Student: The target is a DUF2283 domain-containing protein from Microbacterium, with this sequence: MGDLTYDPEVDAAYATIGRPIRPGEAARQVSVALPEGISGELLLDFDRDGHLLGVEILGASGLLRPEDVRGQ

The starting nanobody is: QLQLQESGPGLVKPSETLSLTCTVSGGSIKLGGYFWGWIRQPPGKGLEWIGHIFSDGTPNYNPSLENRVTISVDTSKNQFSLKLSSVTAADTAVYYCARLPDELGENLENVYRGQGTLVTVSS

Structure prediction before any mutation:
Amino acid sequence: MGDLTYDPEVDAAYATIGRPIRPGEAARQVSVALPEGISGELLLDFDRDGHLLGVEILGASGLLRPEDVRGQ
Amino acid sequence: QLQLQESGPGLVKPSETLSLTCTVSGGSIKLGGYFWGWIRQPPGKGLEWIGHIFSDGTPNYNPSLENRVTISVDTSKNQFSLKLSSVTAADTAVYYCARLPDELGENLENVYRGQGTLVTVSS
């Protein structure tokens, strides 16, 4: 089951696809453009085979509802 | 955008310990699936992988150096570090911190890394 975790030290969150990511499994990353007026950054992580592993959310306190950040 | 910045003394006396810190911004060491590690390039030579660490504190070291290397992570500061003990002139190199995938045989030229810092071992 996918999961959402939050790192308050850098205001970043991570959403996994399906299962926890194994150490070193992420190989490639791309930034996704956000709609005008929305601040933050979304990064997609892929393994070497091109499978989507998860999404890194930067500026997470501004992009996620407070209850979704604190419910971690 | 991810940035890695090396810091530490550029001059170390023989037999002492080389100590470097990498500060990471624009990404989280605690989260995700990347290794964080150190590579170096001695003068006139190619890049050498020193070791890496995952956010859970589990390190992996180059066997040729493992007796002298400690890599640590501090997720509360979003930093990781290198200590290389008992240094000699052969340890003079440009040291880079880097974000590394799981493959140890990957081309080190193409990893995401800092600008590098020269460490000279000299009396």

Tutor: All structures and outcomes here are computed predictions, untested by experiment.

Student: Numbering sequentially along each chain, what does the binder edit Phe54→Leu do?

Tutor: This mutant is predicted to bind more weakly. Phe54, in CDR2, rests against target Pro23, and with leucine the binder has no reliable placement. Aromatic rings stack well on proline, which may be what leucine cannot reproduce.

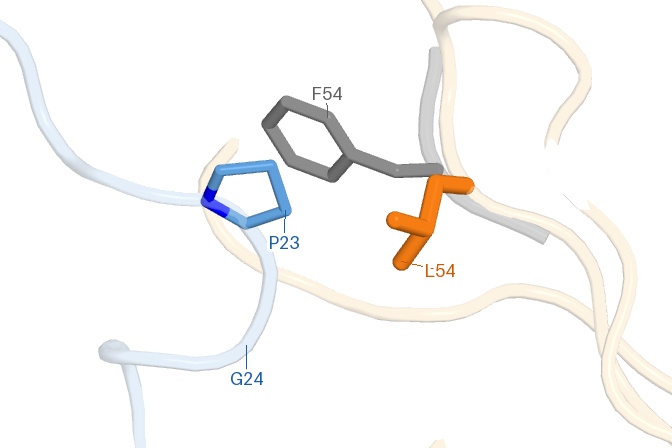
Phe54→Leu beside target Pro23 and Gly24, with the old side chain gray, the new one orange and target residues blue. Dashes in these pictures mark polar contacts in a single prediction; some don't hold up in repeat predictions, and the text doesn't count them.

Student: What about Phe54→Asp?

Tutor: Predicted binding is weaker, and the binder's position becomes uncertain. A short, charged side chain is probably a poor cover for the nonpolar ring of target Pro23.

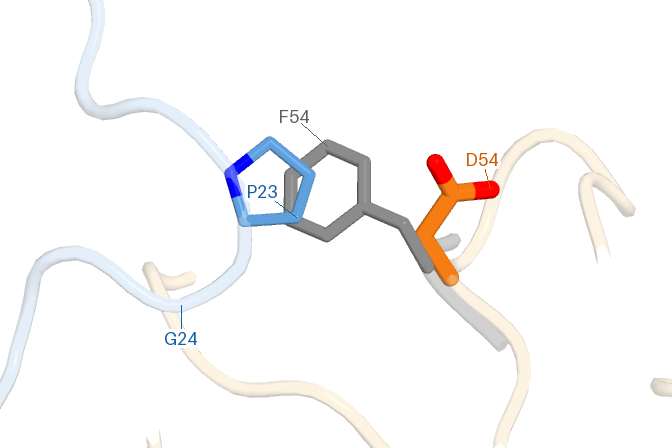
Phe54→Asp beside target Pro23 and Gly24.

Student: And Asp102→Arg with Glu103→Asp?

Tutor: The pair is expected to hurt. In the parent sequence's CDR3, Asp102 forms a backbone hydrogen bond with target Gly24, and Glu103 a salt bridge with target Arg48. The mutant has no dependable docking geometry, so I cannot separate the charge reversal from the shortened acid.

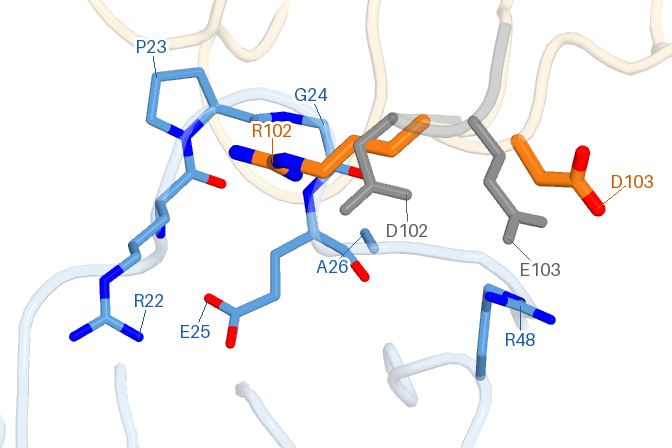
Asp102→Arg and Glu103→Asp overlaid on the parent pose, near target Gly24 and Arg48.

Student: How does Ser28→Arg fare?

Tutor: It is predicted to destabilize the complex. Ser28, in CDR1, hydrogen bonds to target Asp7 and, through its backbone, to target Glu56. Arginine might seem to suit those acids, yet no convincing pose emerges. It may be too long for the space serine occupies.

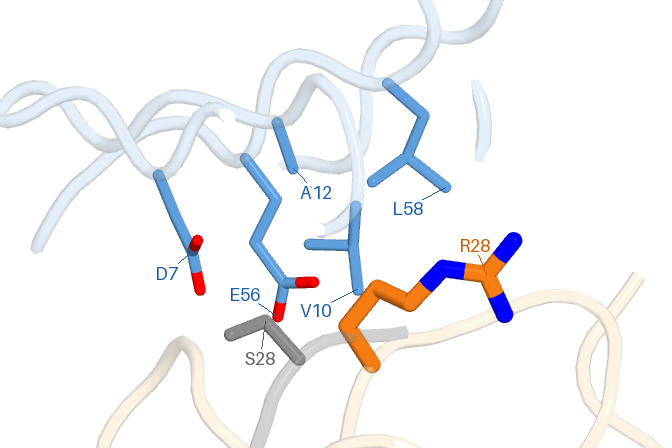
Ser28→Arg among target Asp7, Val10 and Glu56.

Student: What happens with Glu103→Tyr?

Tutor: Predicted binding is about the same, so the parent sequence stays. Tyrosine gives up the salt bridge to target Arg48 but still lies against that residue, suggesting the charge pairing is dispensable.

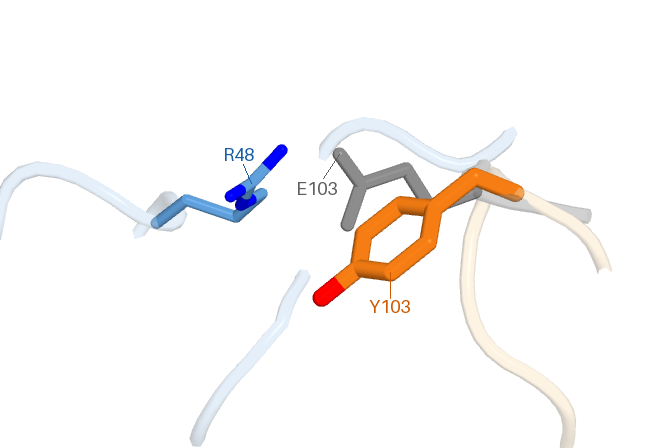
Glu103→Tyr next to target Arg48.

Student: And Ser28→Asn?

Tutor: That is predicted to diminish binding, and leaves the binder without a settled position. Asparagine can hydrogen bond too, but its larger amide may not meet target Asp7 at the distance and angle that serine's hydroxyl does.

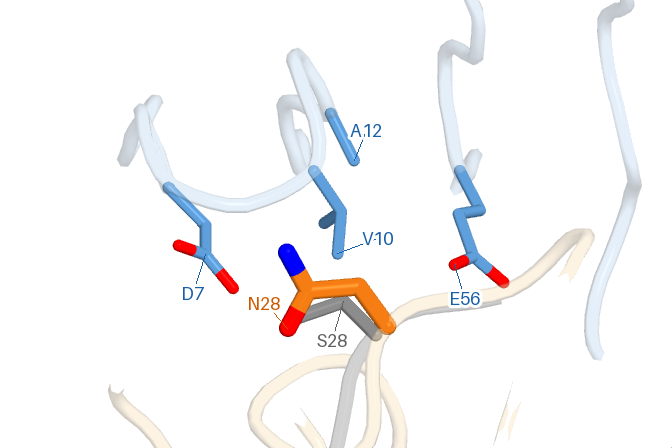
Ser28→Asn overlaid on the parent pose, near target Asp7, Val10 and Glu56.

Student: What does Phe35→Leu do?

Tutor: It is expected to make little difference and is not kept. Leucine lies against target Pro23 and Gly24 just as phenylalanine does, so this CDR1 contact apparently does not require an aromatic ring.

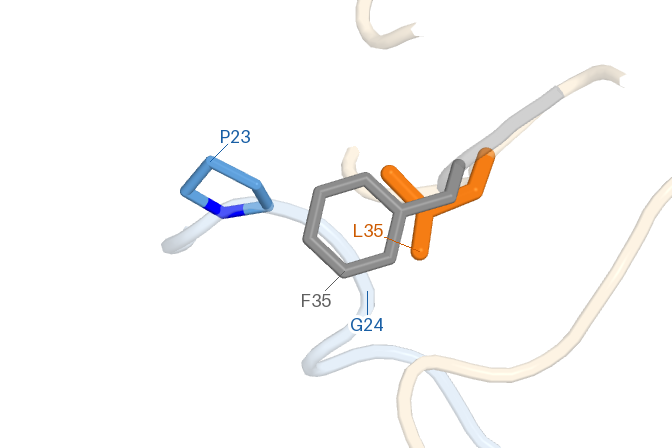
Phe35→Leu beside target Pro23 and Gly24.

Student: How about Gly27→Asp with Phe35→Ile?

Tutor: This mutant is predicted to bind more weakly. Gly27 only grazes target Val10, Glu56 and Leu58, while Phe35 covers target Pro23 and Gly24. The new contacts are too uncertain to read. Aspartate could repel Glu56, or isoleucine's branch near the backbone could fit badly, but neither edit is isolated.

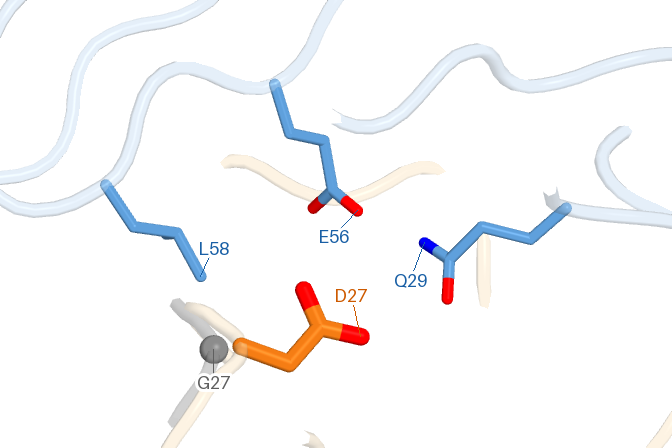
Gly27→Asp near target Gln29, Glu56 and Leu58.

Student: And Phe54→Asn with Asp102→Tyr?

Tutor: Together they are predicted to destabilize the complex, with no trustworthy pose. The original residues meet target Pro23 and Gly24, respectively. Harm from losing the Phe54 ring would agree with the single edits there, though the tyrosine may contribute.

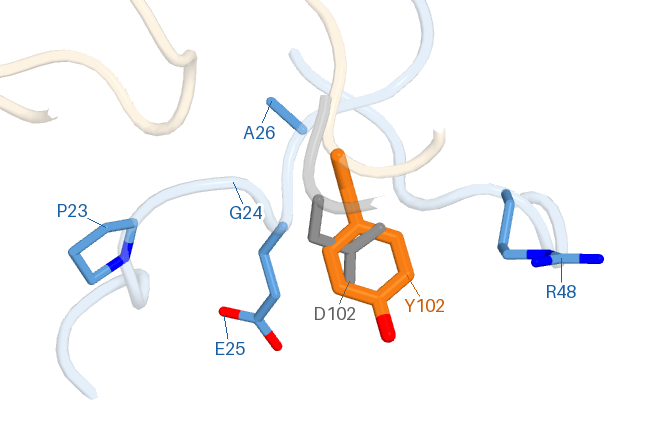
Asp102→Tyr near target Gly24, Glu25 and Ala26.

Student: What comes of Gly27→Phe with Ser28→Met?

Tutor: Predicted binding is weaker. The edits remove the hydroxyl that bonds to target Asp7 and put bulk at two neighboring small positions. Crowding is plausible, but the binder's placement is too doubtful to show it.

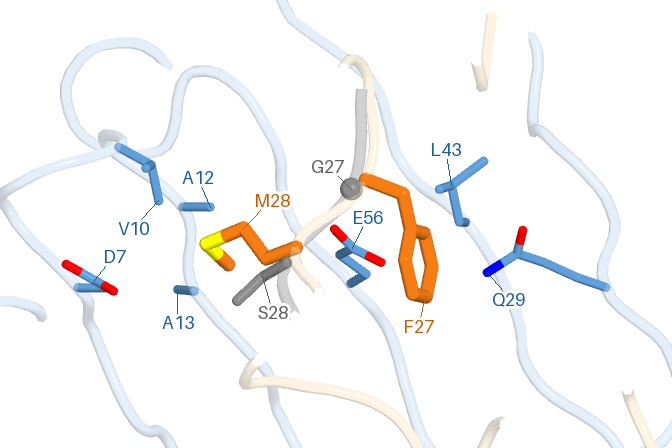
Gly27→Phe and Ser28→Met near target Asp7, Val10, Leu43 and Glu56.

Student: And Phe35→Tyr with Phe54→Val?

Tutor: These edits are expected to hurt. Both phenylalanines touch target Pro23 in the parent sequence, whereas the mutant finds no clear binding arrangement. Losing the ring at 54 could be enough, so this says little about tyrosine at 35.

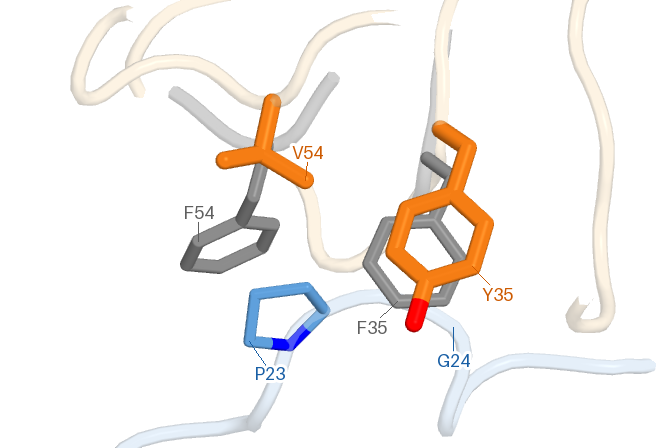
Phe35→Tyr and Phe54→Val around target Pro23 and Gly24.

Student: What does Pro101→Tyr do?

Tutor: It is predicted to boost binding greatly, and this mutant becomes the parent sequence. Pro101, in CDR3, only brushes target Gly24, Ala26 and Ala27. Tyrosine packs against target Ala26, Ala27 and Gln29, and hydrogen bonds to Gln29. It likely fills underused space, offering a broad ring to the small alanines and a polar partner to the glutamine.

Contacts shift elsewhere too. Binder Tyr34 gains a hydrogen bond to target Gln29, Ser28 settles against target Asp7, and Leu31 trades target Ala12 for Tyr6. The backbone bonds from binder Ser28 to target Glu56 and from binder Gly33 to target Glu25 are lost.

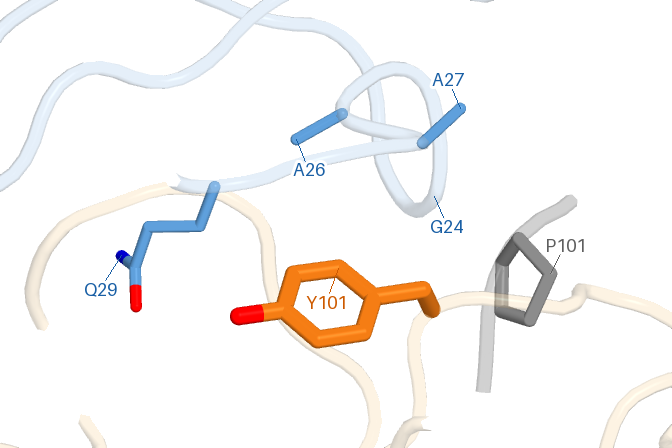
Pro101→Tyr beside target Gly24, Ala26, Ala27 and Gln29.

Student: How about Tyr112→Arg?

Tutor: Predicted binding hardly changes, and the edit is left behind. Tyr112, in CDR3, hydrogen bonds to target Gln29, while arginine only skims target Gln29 and Leu43. That bond may be expendable because Gln29 has other partners on the binder.

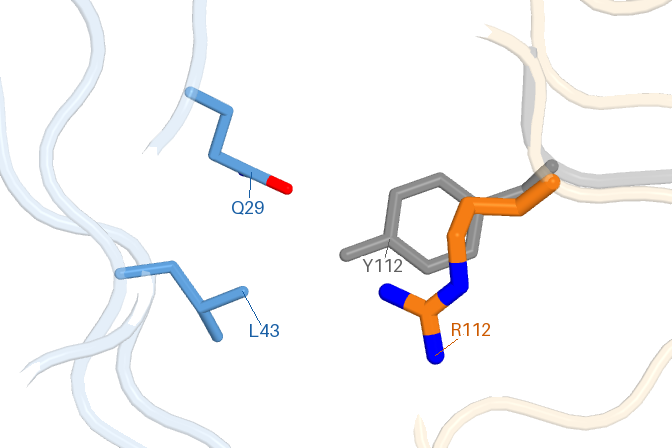
Tyr112→Arg near target Gln29 and Leu43.

Student: And Ser28→Arg with Gly33→Ser?

Tutor: This mutant is predicted to bind far more weakly and cannot be placed with confidence. In the parent sequence, Ser28 bonds to target Asp7, and Gly33 pairs backbone to backbone with target Gly24. Arginine is the likelier culprit given its earlier result alone, but an effect of Ser33 cannot be excluded.

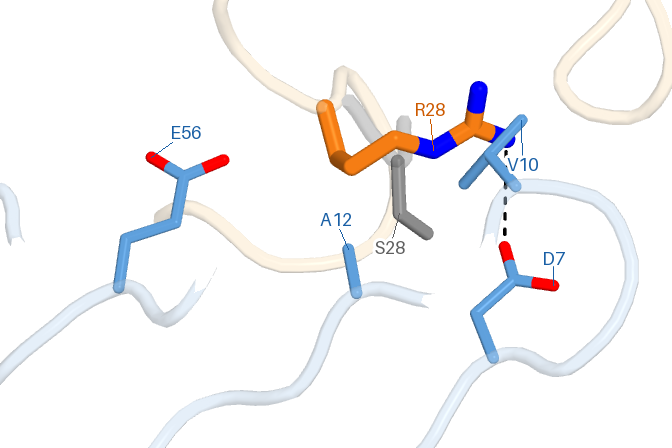
Ser28→Arg near target Asp7, Val10, Ala12 and Glu56.

Student: What happens with Ser55→Val?

Tutor: It is expected to be roughly neutral, so serine stays. Neither residue makes a lasting target contact from this CDR2 position, which probably explains the indifference.

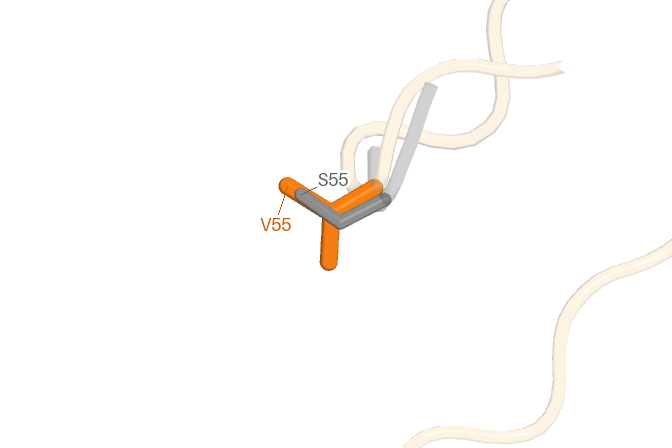
Ser55→Val, with no target residue close enough to draw.

Student: And Gly33→Tyr with Asp102→Glu?

Tutor: Predicted binding stays about level, and the parent sequence is unchanged. Tyr33 keeps the backbone bond to target Gly24 and adds packing against target Tyr14 and Ile21, but binder Leu31 loses its contact with Tyr14. Asp102 has no steady contact in this parent, and glutamate only brushes target Gly24, Glu25 and Ala26. The gains and losses may cancel.

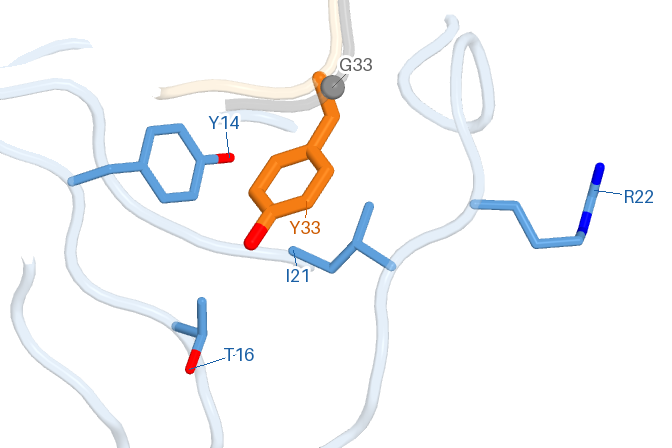
Gly33→Tyr beside target Tyr14, Thr16, Ile21 and Arg22.

Student: What does Tyr34→Gln do?

Tutor: It is predicted to diminish binding. Tyr34, in CDR1, hydrogen bonds to target Gln29, Asp45 and Glu56 and packs against both acids, whereas glutamine scarcely reaches them. Binder Tyr101 picks up a bond to target Asp45, while binder Tyr112 loses its bond to Gln29. This polar cluster seems to need tyrosine's reach and rigidity.

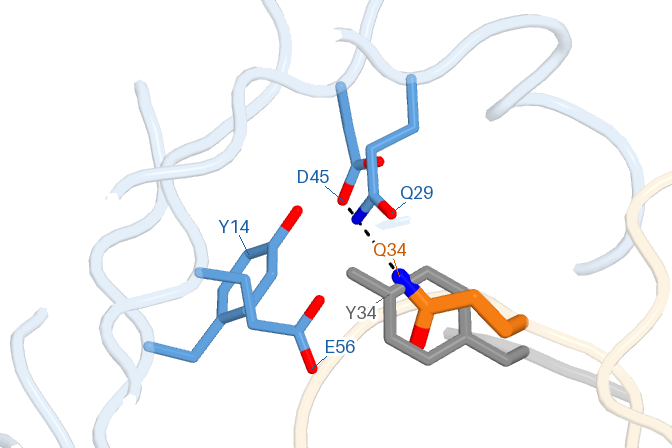
Tyr34→Gln among target Tyr14, Gln29, Asp45 and Glu56.

Student: How about Leu31→Ile with Gly33→Tyr?

Tutor: This mutant is predicted to bind more tightly and becomes the parent sequence. Leu31 touches target Thr5, Tyr6, Asp7, Ala13 and Tyr14, while isoleucine covers a smaller patch of Asp7, Ala12 and Ala13. Tyr33 retains the backbone bond to target Gly24 and lies against target Tyr14, Thr16 and Ile21, a surface glycine has no side chain to cover. Isoleucine may leave the ring room to settle, but neither edit appears alone, so the credit belongs to the pair.

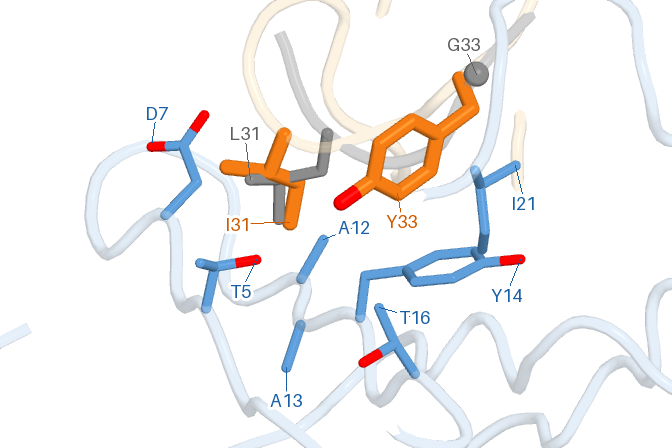
Leu31→Ile and Gly33→Tyr near target Asp7, Ala12, Ala13, Tyr14, Thr16 and Ile21.

Student: And Ser28→Asn on this parent sequence?

Tutor: Predicted binding is far weaker, so serine stays. Ser28 both touches and hydrogen bonds to target Asp7, and with asparagine no reliable pose remains. As before, the site seems to favor a very small hydrogen bond donor.

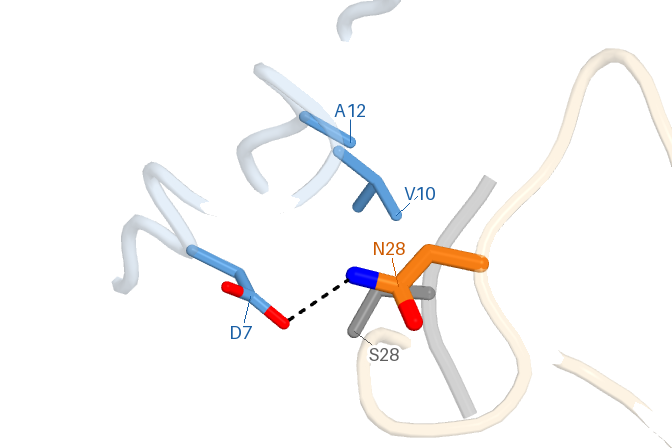
Ser28→Asn near target Asp7, Val10 and Ala12.

Student: Which design comes out best overall?

Tutor: The one carrying Leu31→Ile, Gly33→Tyr and Pro101→Tyr. It is predicted to bind far more tightly than the starting nanobody, with moderate confidence in the modelled interface. Its sequence is: QLQLQESGPGLVKPSETLSLTCTVSGGSIKIGYYFWGWIRQPPGKGLEWIGHIFSDGTPNYNPSLENRVTISVDTSKNQFSLKLSSVTAADTAVYYCARLYDELGENLENVYRGQGTLVTVSS

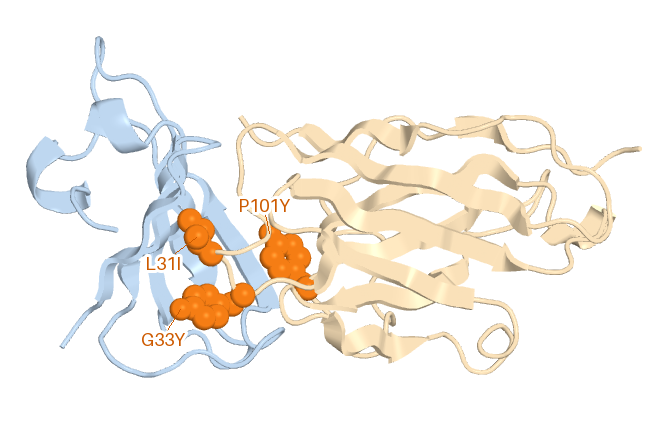
The final complex, with the target pale blue, the binder pale orange and the edited side chains Ile31, Tyr33 and Tyr101 as orange spheres.

Student: What does this target want from a binder?

Tutor: The predictions favor tyrosines that combine packing with hydrogen bonding: binder Tyr101 over target Ala26, Ala27 and Gln29, and binder Tyr34 at target Gln29, Asp45 and Glu56. Binder Arg99 joins that cluster with a bond to Gln29 and a salt bridge to Glu56, though no edit tests it. They also favor a small serine at binder position 28 facing target Asp7, the binder pair Ile31 and Tyr33 along the surface around target Ala13 and Tyr14, and an aromatic ring at binder position 54 on target Pro23. Nearby, binder position 35 accepts phenylalanine or leucine.

The single edits at binder positions 55, 103 and 112 change little. What the predictions disfavor is enlarging Ser28, even with a charge that complements the target, shortening Tyr34 to glutamine, or replacing the ring of Phe54 with a smaller side chain.